# Tuning a nanobody against a DUF4939 domain from Austropuccinia psidii

How does a small binder cover exposed hydrocarbon without stranding the charges around it? This site on a DUF4939 domain-containing protein from Austropuccinia psidii posed that problem, with aromatic and aliphatic side chains lying among lysines, arginine and glutamate, across helices and loops. The binder was a 118-residue nanobody. Every structure and binding effect here was computed, and none should be taken as an experimental result.

Target sequence, possibly one domain of the full protein: MKAPEFFDGTQPFKVRSFIQSCQLIFHNDTVNFSQDRKKVLYATSFLIGRAEKWMEPYLFNLTNQDPRYLLNYWTLFESQLFTLFGDPNEVR

Starting nanobody: QVQLVESGGGLVQPGGSLRLSCVASGFTSSSPVMNWFRQAPGKEREFVAGVTSGPGRTYYADSVKGRFTVSRDDAKNTVYLQMNSLKPEDTGVYYCKRLDLELEALLWGQGTQVTVSS

Residues are numbered sequentially along each chain, without an antibody numbering scheme. In the starting model, the nanobody's first two binding loops, CDR1 and CDR2, met the target's N-terminal stretch and its Tyr42, Ser45 and Phe46. CDR3 lay along the target's helix from Arg37 to Ser45. In each round, a script mutated the best nanobody so far, called the parent, and the variant was compared with it.

Round 1. L106F enlarged a CDR3 leucine that had rested against the target's Leu59. The variant was predicted to bind better and became the parent. Phe106 kept that contact and also reached the target's Thr44 and Ser45. The broad, flat ring probably bridged two helical surfaces that leucine was too small to span.

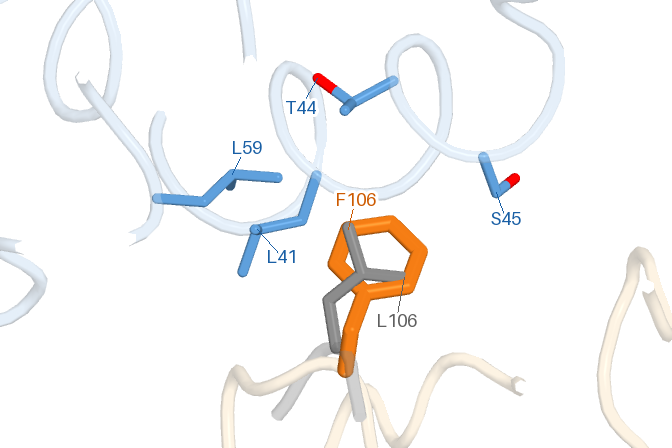
L106F is shown with target residues Leu41, Thr44, Ser45 and Leu59, with the old side chain gray, the new one orange and the target's residues blue. Here and below, any dashes link polar atoms that lie close in one sampled model; the text goes by what most predictions agree on, which may be fewer bonds.

Round 2. S30R+P32T+E104Q changed CDR1 and CDR3 together. Ser30 had no lasting target contact, Pro32 lay against the target's Tyr42 and Phe46, and Glu104 formed a salt bridge with its Arg37 while touching Leu41. The score was essentially unchanged, so the parent stayed. Arg30 found no steady partner, and Thr32 kept only Tyr42. Gln104 hydrogen-bonded to the target's Gln35 and Arg37 and packed against Arg37, Lys38 and Leu41. Gains and losses may have cancelled, or all may have been small.

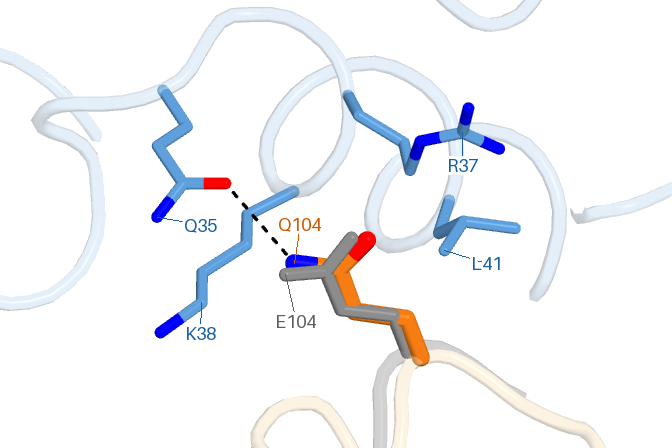
E104Q is shown beside the target's Gln35, Arg37, Lys38 and Leu41.

Round 3. T52L replaced a CDR2 threonine that touched the target's Ala3, Phe6 and Phe46. This design was inferior by the score and was dropped. Leu52 retained both phenylalanines but lost Ala3, while the binder's Arg57 and Tyr59 stopped packing against the target's Lys2 and Ile48, respectively. Leucine suits aromatic neighbors in principle, but its extra length may have nudged the loop out of place.

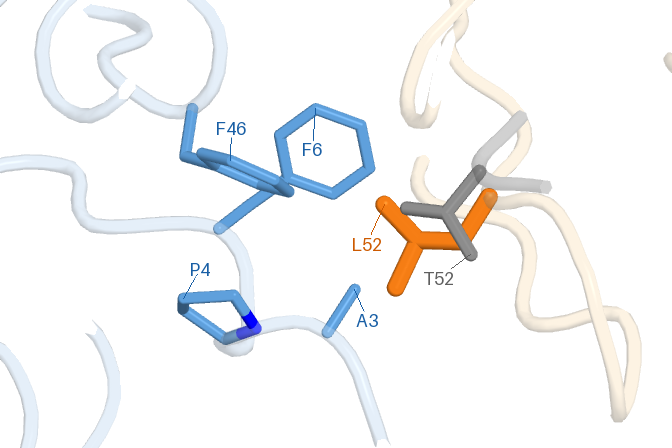
T52L is drawn with the target's Ala3, Pro4, Phe6 and Phe46.

Round 4. E104Q, now alone, removed the CDR3 charge that paired with the target's Arg37, on a side chain that also touched Leu41. Predicted binding held level, and the parent was retained. Glutamine again hydrogen-bonded to the target's Gln35 and Arg37 and lay against Arg37, Lys38 and Leu41. A neutral amide can both donate and accept hydrogen bonds, which apparently made up for the salt bridge.

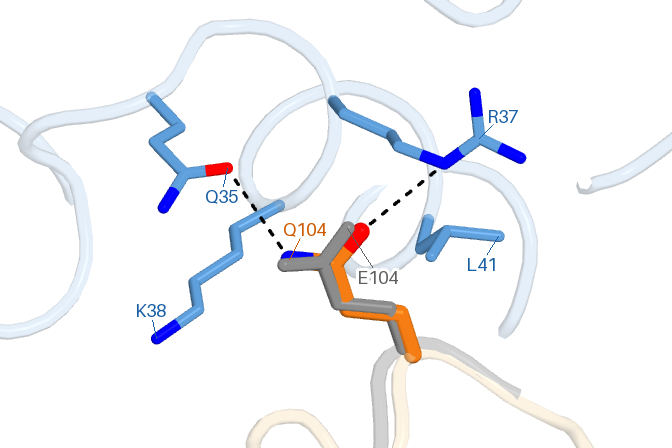
E104Q appears among target residues Gln35, Arg37, Lys38 and Leu41.

Round 5. P32S+Y59L+L101I altered all three CDRs. Pro32 had touched the target's Tyr42 and Phe46, Tyr59 its Phe6 and Ile48, and Leu101 its Phe33 and Lys38. The combination was predicted to bind worse and was set aside. Leu59 in the binder kept both partners, but Ser32 lost Phe46 and Ile101 lost Phe33. Reduced packing against these aromatic rings was a plausible cause, though no mutation could be singled out.

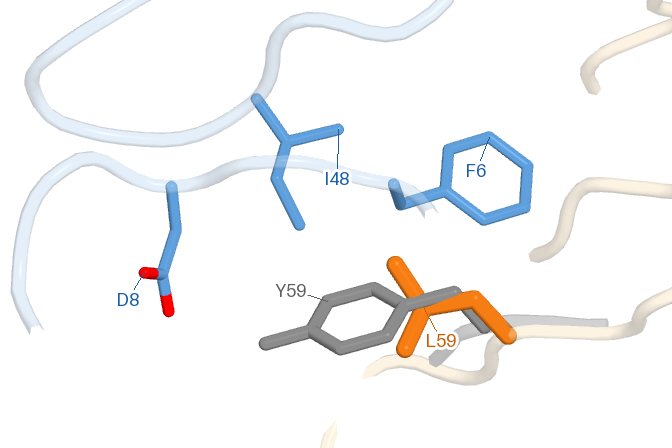
Y59L is shown near the target's Phe6, Asp8 and Ile48.

Round 6. Y59F took the hydroxyl off the CDR2 tyrosine that lay against the target's Phe6 and Ile48. The variant tied with the parent, which stayed in place. Phenylalanine made the same contacts, suggesting that the hydroxyl had contributed little at this nonpolar spot.

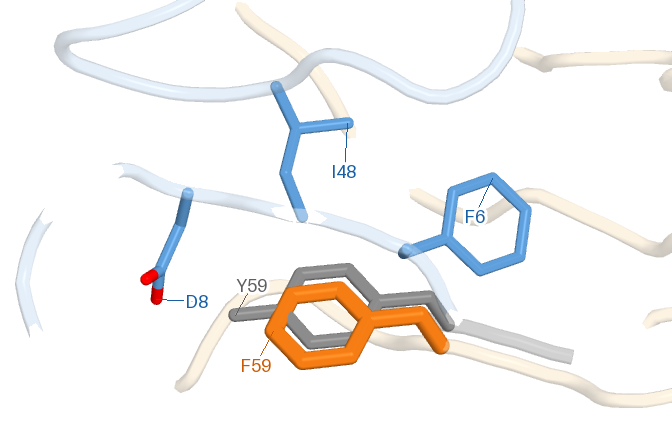
Y59F is drawn beside the target's Phe6, Asp8 and Ile48.

Round 7. R57Y replaced a CDR2 arginine that packed against the target's Lys2 and Glu5, hydrogen-bonded to the Ala3 backbone and formed a salt bridge with Glu5. Its charge was also close to the like charge of Lys2. Predicted binding scarcely moved, and arginine was kept. Tyr57 hydrogen-bonded to the target's Lys2 and lay along Lys2, Pro4, Glu5 and Phe6. Wider packing and relief from repulsion may have offset the lost ion pair.

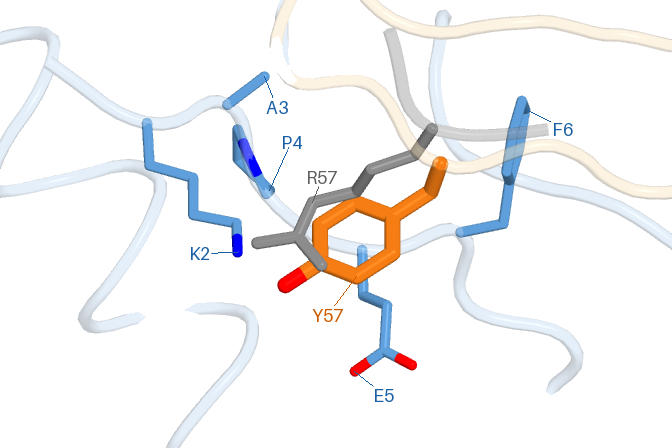
R57Y is shown along the target's Lys2, Ala3, Pro4, Glu5 and Phe6.

Round 8. P32T+G54D+E104Q joined two earlier mutations with one in CDR2. Pro32 had contacted the target's Tyr42 and Phe46, Glu104 its Arg37 and Leu41, and Gly54 nothing consistently. The trio was superior by the score, and all three mutations entered the parent. Thr32 had no steady contact, Gln104 hydrogen-bonded to the target's Gln35 and Arg37, and the Asp54 backbone bonded to the target's Ala3 backbone. The binder's Pro55 now met Lys2, while Arg57 exchanged its Lys2 packing and Glu5 salt bridge for a hydrogen bond to the target's Pro4 backbone. Replacing flexible glycine may have settled CDR2, but G54D was never tested alone, so the gain belonged to the combination.

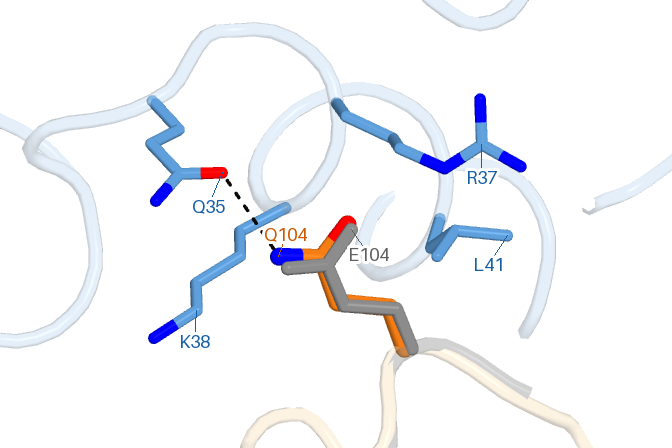
E104Q is pictured with the target's Gln35, Arg37, Lys38 and Leu41.

Round 9. F106W enlarged the CDR3 ring that spanned the target's Thr44, Ser45 and Leu59. Predicted binding was far worse, and phenylalanine stayed. Trp106 hydrogen-bonded to Thr44 and still packed against Ser45 and Leu59, but the distant backbone bond between binder Asp54 and target Ala3 disappeared. The space that accepted phenylalanine more readily than leucine may have been too tight for an indole, shifting the whole binder.

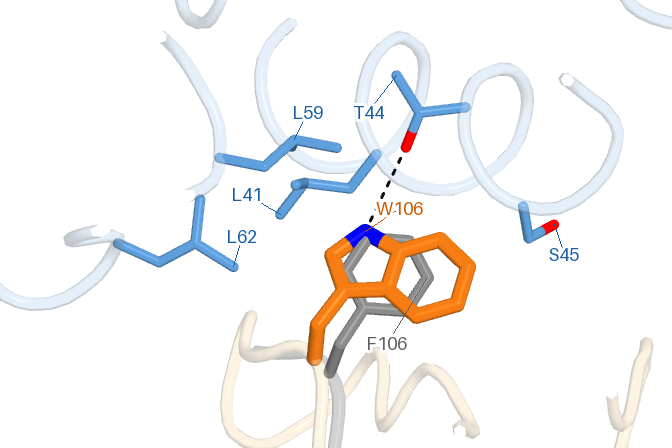
F106W is shown with the target's Leu41, Thr44, Ser45, Leu59 and Leu62.

Round 10. V51W put tryptophan at a CDR2 position that only grazed the target's Phe6. The variant proved far inferior by the score and was discarded. Trp51 made no closer contact. In the framework, the binder's Asn35 gained contacts with the target's Phe6 and Ser45 backbone, and its Arg45 paired with target Glu52. These gains did not explain the decline, which might have reflected crowding within the nanobody.

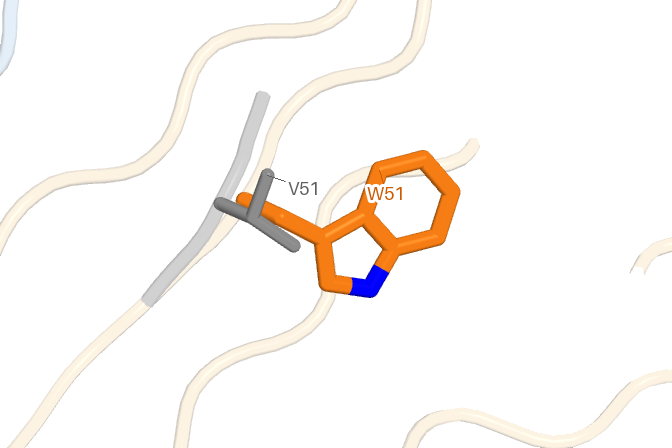
V51W is shown with no target residue near enough to be drawn.

Round 11. L99I moved the branch point of a CDR3 side chain that rested on the target's Leu41 and Ser45. The model predicted much worse binding, so leucine remained. Ile99 kept both partners, the binder's Lys97 gained a salt bridge with target Glu52, and Gln104 regained target Leu41. The contacts offered no explanation, although branching next to the backbone could have disturbed the loop's shape.

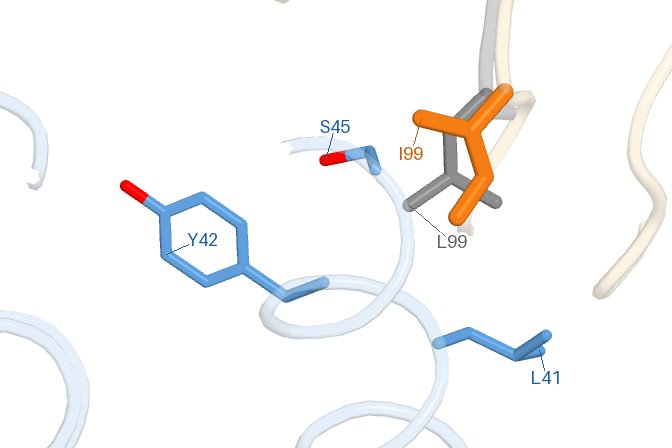
L99I is drawn against the target's Leu41, Tyr42 and Ser45.

Round 12. T52H+D54T+F106S changed CDR2 and CDR3. Thr52 had touched the target's Phe6 and Phe46, Asp54 had bonded to its Ala3 backbone, and Phe106 had covered its Thr44, Ser45 and Leu59. By the score, the result was far inferior, and the parent stood. No reliable binding arrangement emerged. Removing the ring at 106 or crowding position 52 could each have hurt, but their effects could not be separated.

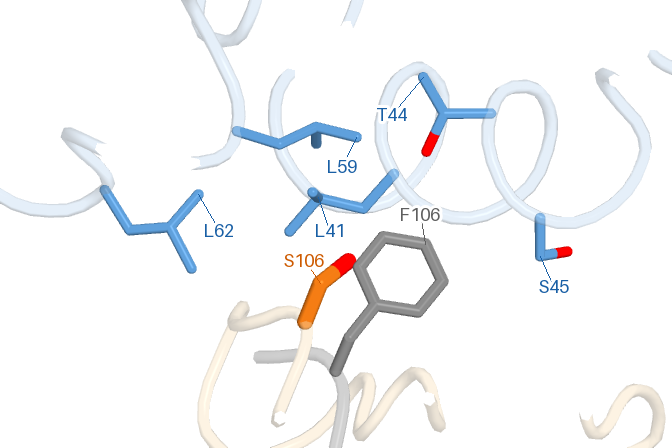
F106S is shown near the target's Leu41, Thr44, Ser45, Leu59 and Leu62.

Round 13. L101R introduced a positive charge where CDR3 packed against the target's Phe33 and Lys38. This variant was predicted to bind far worse and was not kept. The model could not place it on the target with confidence. Arginine probably suited neither the nonpolar contact with the phenylalanine nor the nearby charge of the lysine.

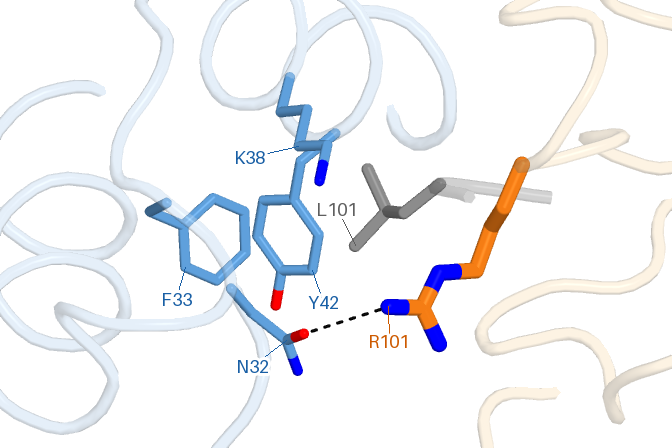
L101R appears with the target's Asn32, Phe33, Lys38 and Tyr42.

Round 14. V33S substituted a small polar residue for the CDR1 valine nestled against the target's Phe6, Ser45 and Phe46. Predicted binding was worse, leaving the parent unchanged. Ser33 still touched both rings and hydrogen-bonded to the Ser45 backbone. Elsewhere, the binder's Gln104 picked up target Leu41, and Arg57 lost its bond to target Pro4. The new hydrogen bond probably could not repay the loss of valine's hydrocarbon surface.

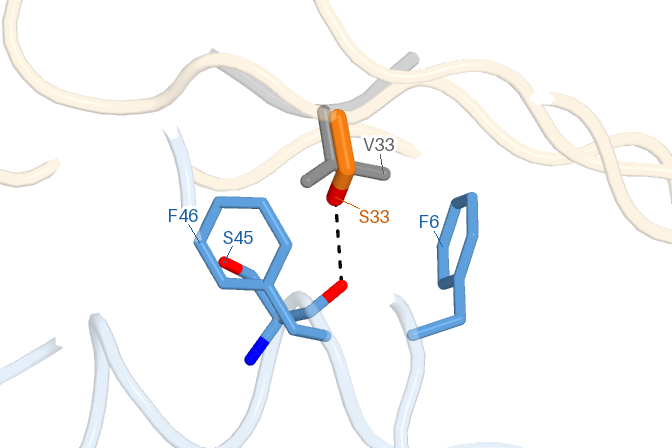
V33S is shown among the target's Phe6, Ser45 and Phe46.

Round 15. L99A trimmed the CDR3 leucine on the target's Leu41 and Ser45 to a methyl group. The design came out far inferior by the score and was dropped. Its position on the target was too uncertain for contacts to be assigned. Together with L99I, this suggested that both the bulk and the shape of leucine mattered here.

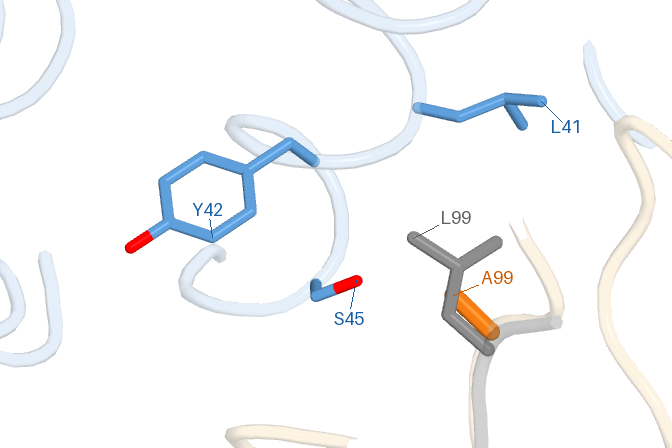
L99A is pictured beside the target's Leu41, Tyr42 and Ser45.

Round 16. Y59V shortened the CDR2 tyrosine, which in this parent touched only the target's Phe6. The variant was predicted to bind better and took over as parent. Val59 reached both Phe6 and Ile48. The binder's Arg57 packed against target Pro4 and recovered its Glu5 salt bridge, and Gln104 touched target Leu41 again. A compact side chain may have let the surfaces settle closer than a ring allowed. Leucine had been tried here only alongside other mutations, so it gave no clean comparison.

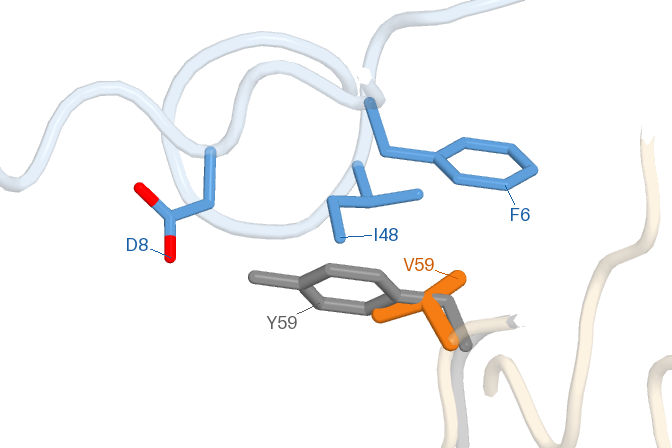
Y59V is drawn with the target's Phe6, Asp8 and Ile48.

Round 17. R57N shortened the CDR2 arginine that hydrogen-bonded to the target's Ala3 and Pro4 backbones, packed against Pro4 and Glu5, and paired with Glu5's charge. The score showed no real difference, and Arg57 stayed. Asparagine kept only the Pro4 hydrogen bond, and the binder's Asp54 and Pro55 lost their contacts with target Ala3 and Lys2. As with R57Y, the salt bridge seemed dispensable, perhaps because water competes well for polar groups along this loop.

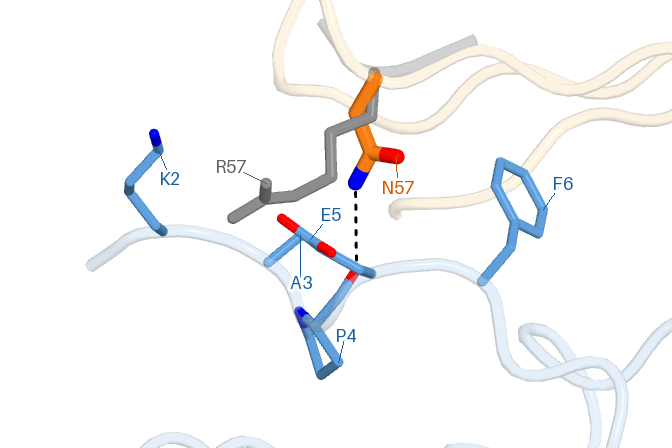
R57N is shown alongside the target's Lys2, Ala3, Pro4, Glu5 and Phe6.

Round 18. T58V swapped a hydroxyl for a methyl on a CDR2 residue that only brushed the target's Phe6. Predicted binding was about the same, and the mutation was not adopted. Valine was equally peripheral, so the similarly shaped side chain likely had little to gain or lose.

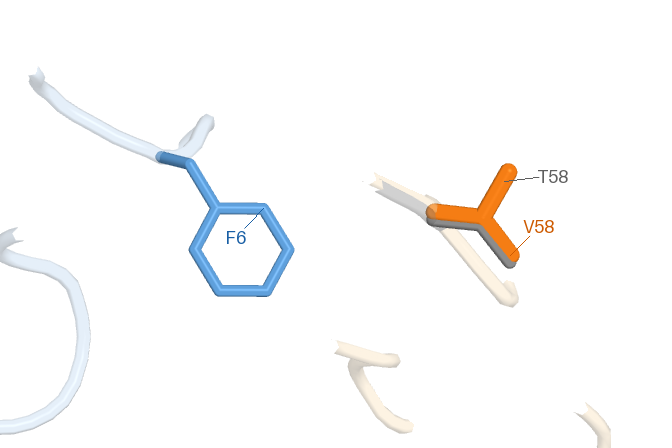
T58V is shown near the target's Phe6.

The best design overall came from round 16 and carried P32T+G54D+Y59V+E104Q+L106F. It was predicted to bind far better than the starting nanobody, with moderate confidence in the modelled interface.

Final nanobody: QVQLVESGGGLVQPGGSLRLSCVASGFTSSSTVMNWFRQAPGKEREFVAGVTSDPGRTVYADSVKGRFTVSRDDAKNTVYLQMNSLKPEDTGVYYCKRLDLELQAFLWGQGTQVTVSS

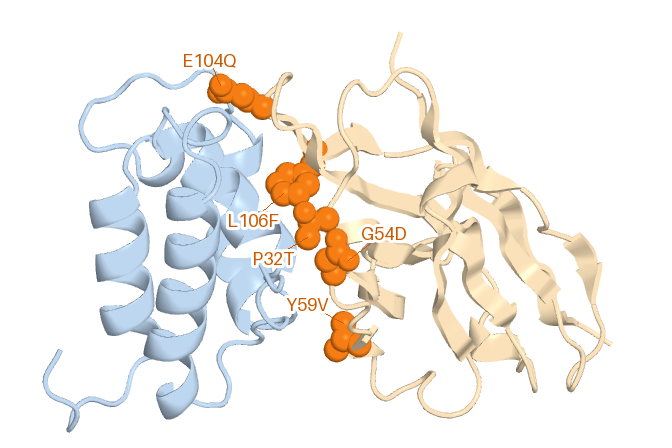
The whole final complex is shown with the target pale blue, the binder pale orange and the side chains that differ from the start as orange spheres.

The predictions favored closely fitted nonpolar side chains at the center of this interface. In CDR3, that meant Phe106 across the target's Thr44, Ser45 and Leu59, Leu99 on its Leu41 and Ser45, and Leu101 against its Phe33 and Lys38. Around the target's Phe6 they favored compact, beta-branched residues: Val33 and Thr52, which also met Phe46, and Val59, which shared the target's Ile48 with framework Phe47.

The surrounding positions appeared more forgiving. The binder's Thr32 lay against target Tyr42 and Phe46 in the final model, and Glu102 paired with target Lys38. Position 104 accepted glutamate or glutamine beside the target's Arg37, while position 57 accepted arginine, tyrosine or asparagine along its N-terminal loop. The binder's Asp54 bonded to that loop's backbone, though its individual value remained uncertain.

The predictions argued against tryptophan at binder positions 51 and 106, leucine at 52, serine at 33, arginine at 101, and isoleucine or alanine at 99. An extra hydrogen bond or salt bridge did not rescue those variants that gained one, so the computed preference was to fit the nonpolar surface first.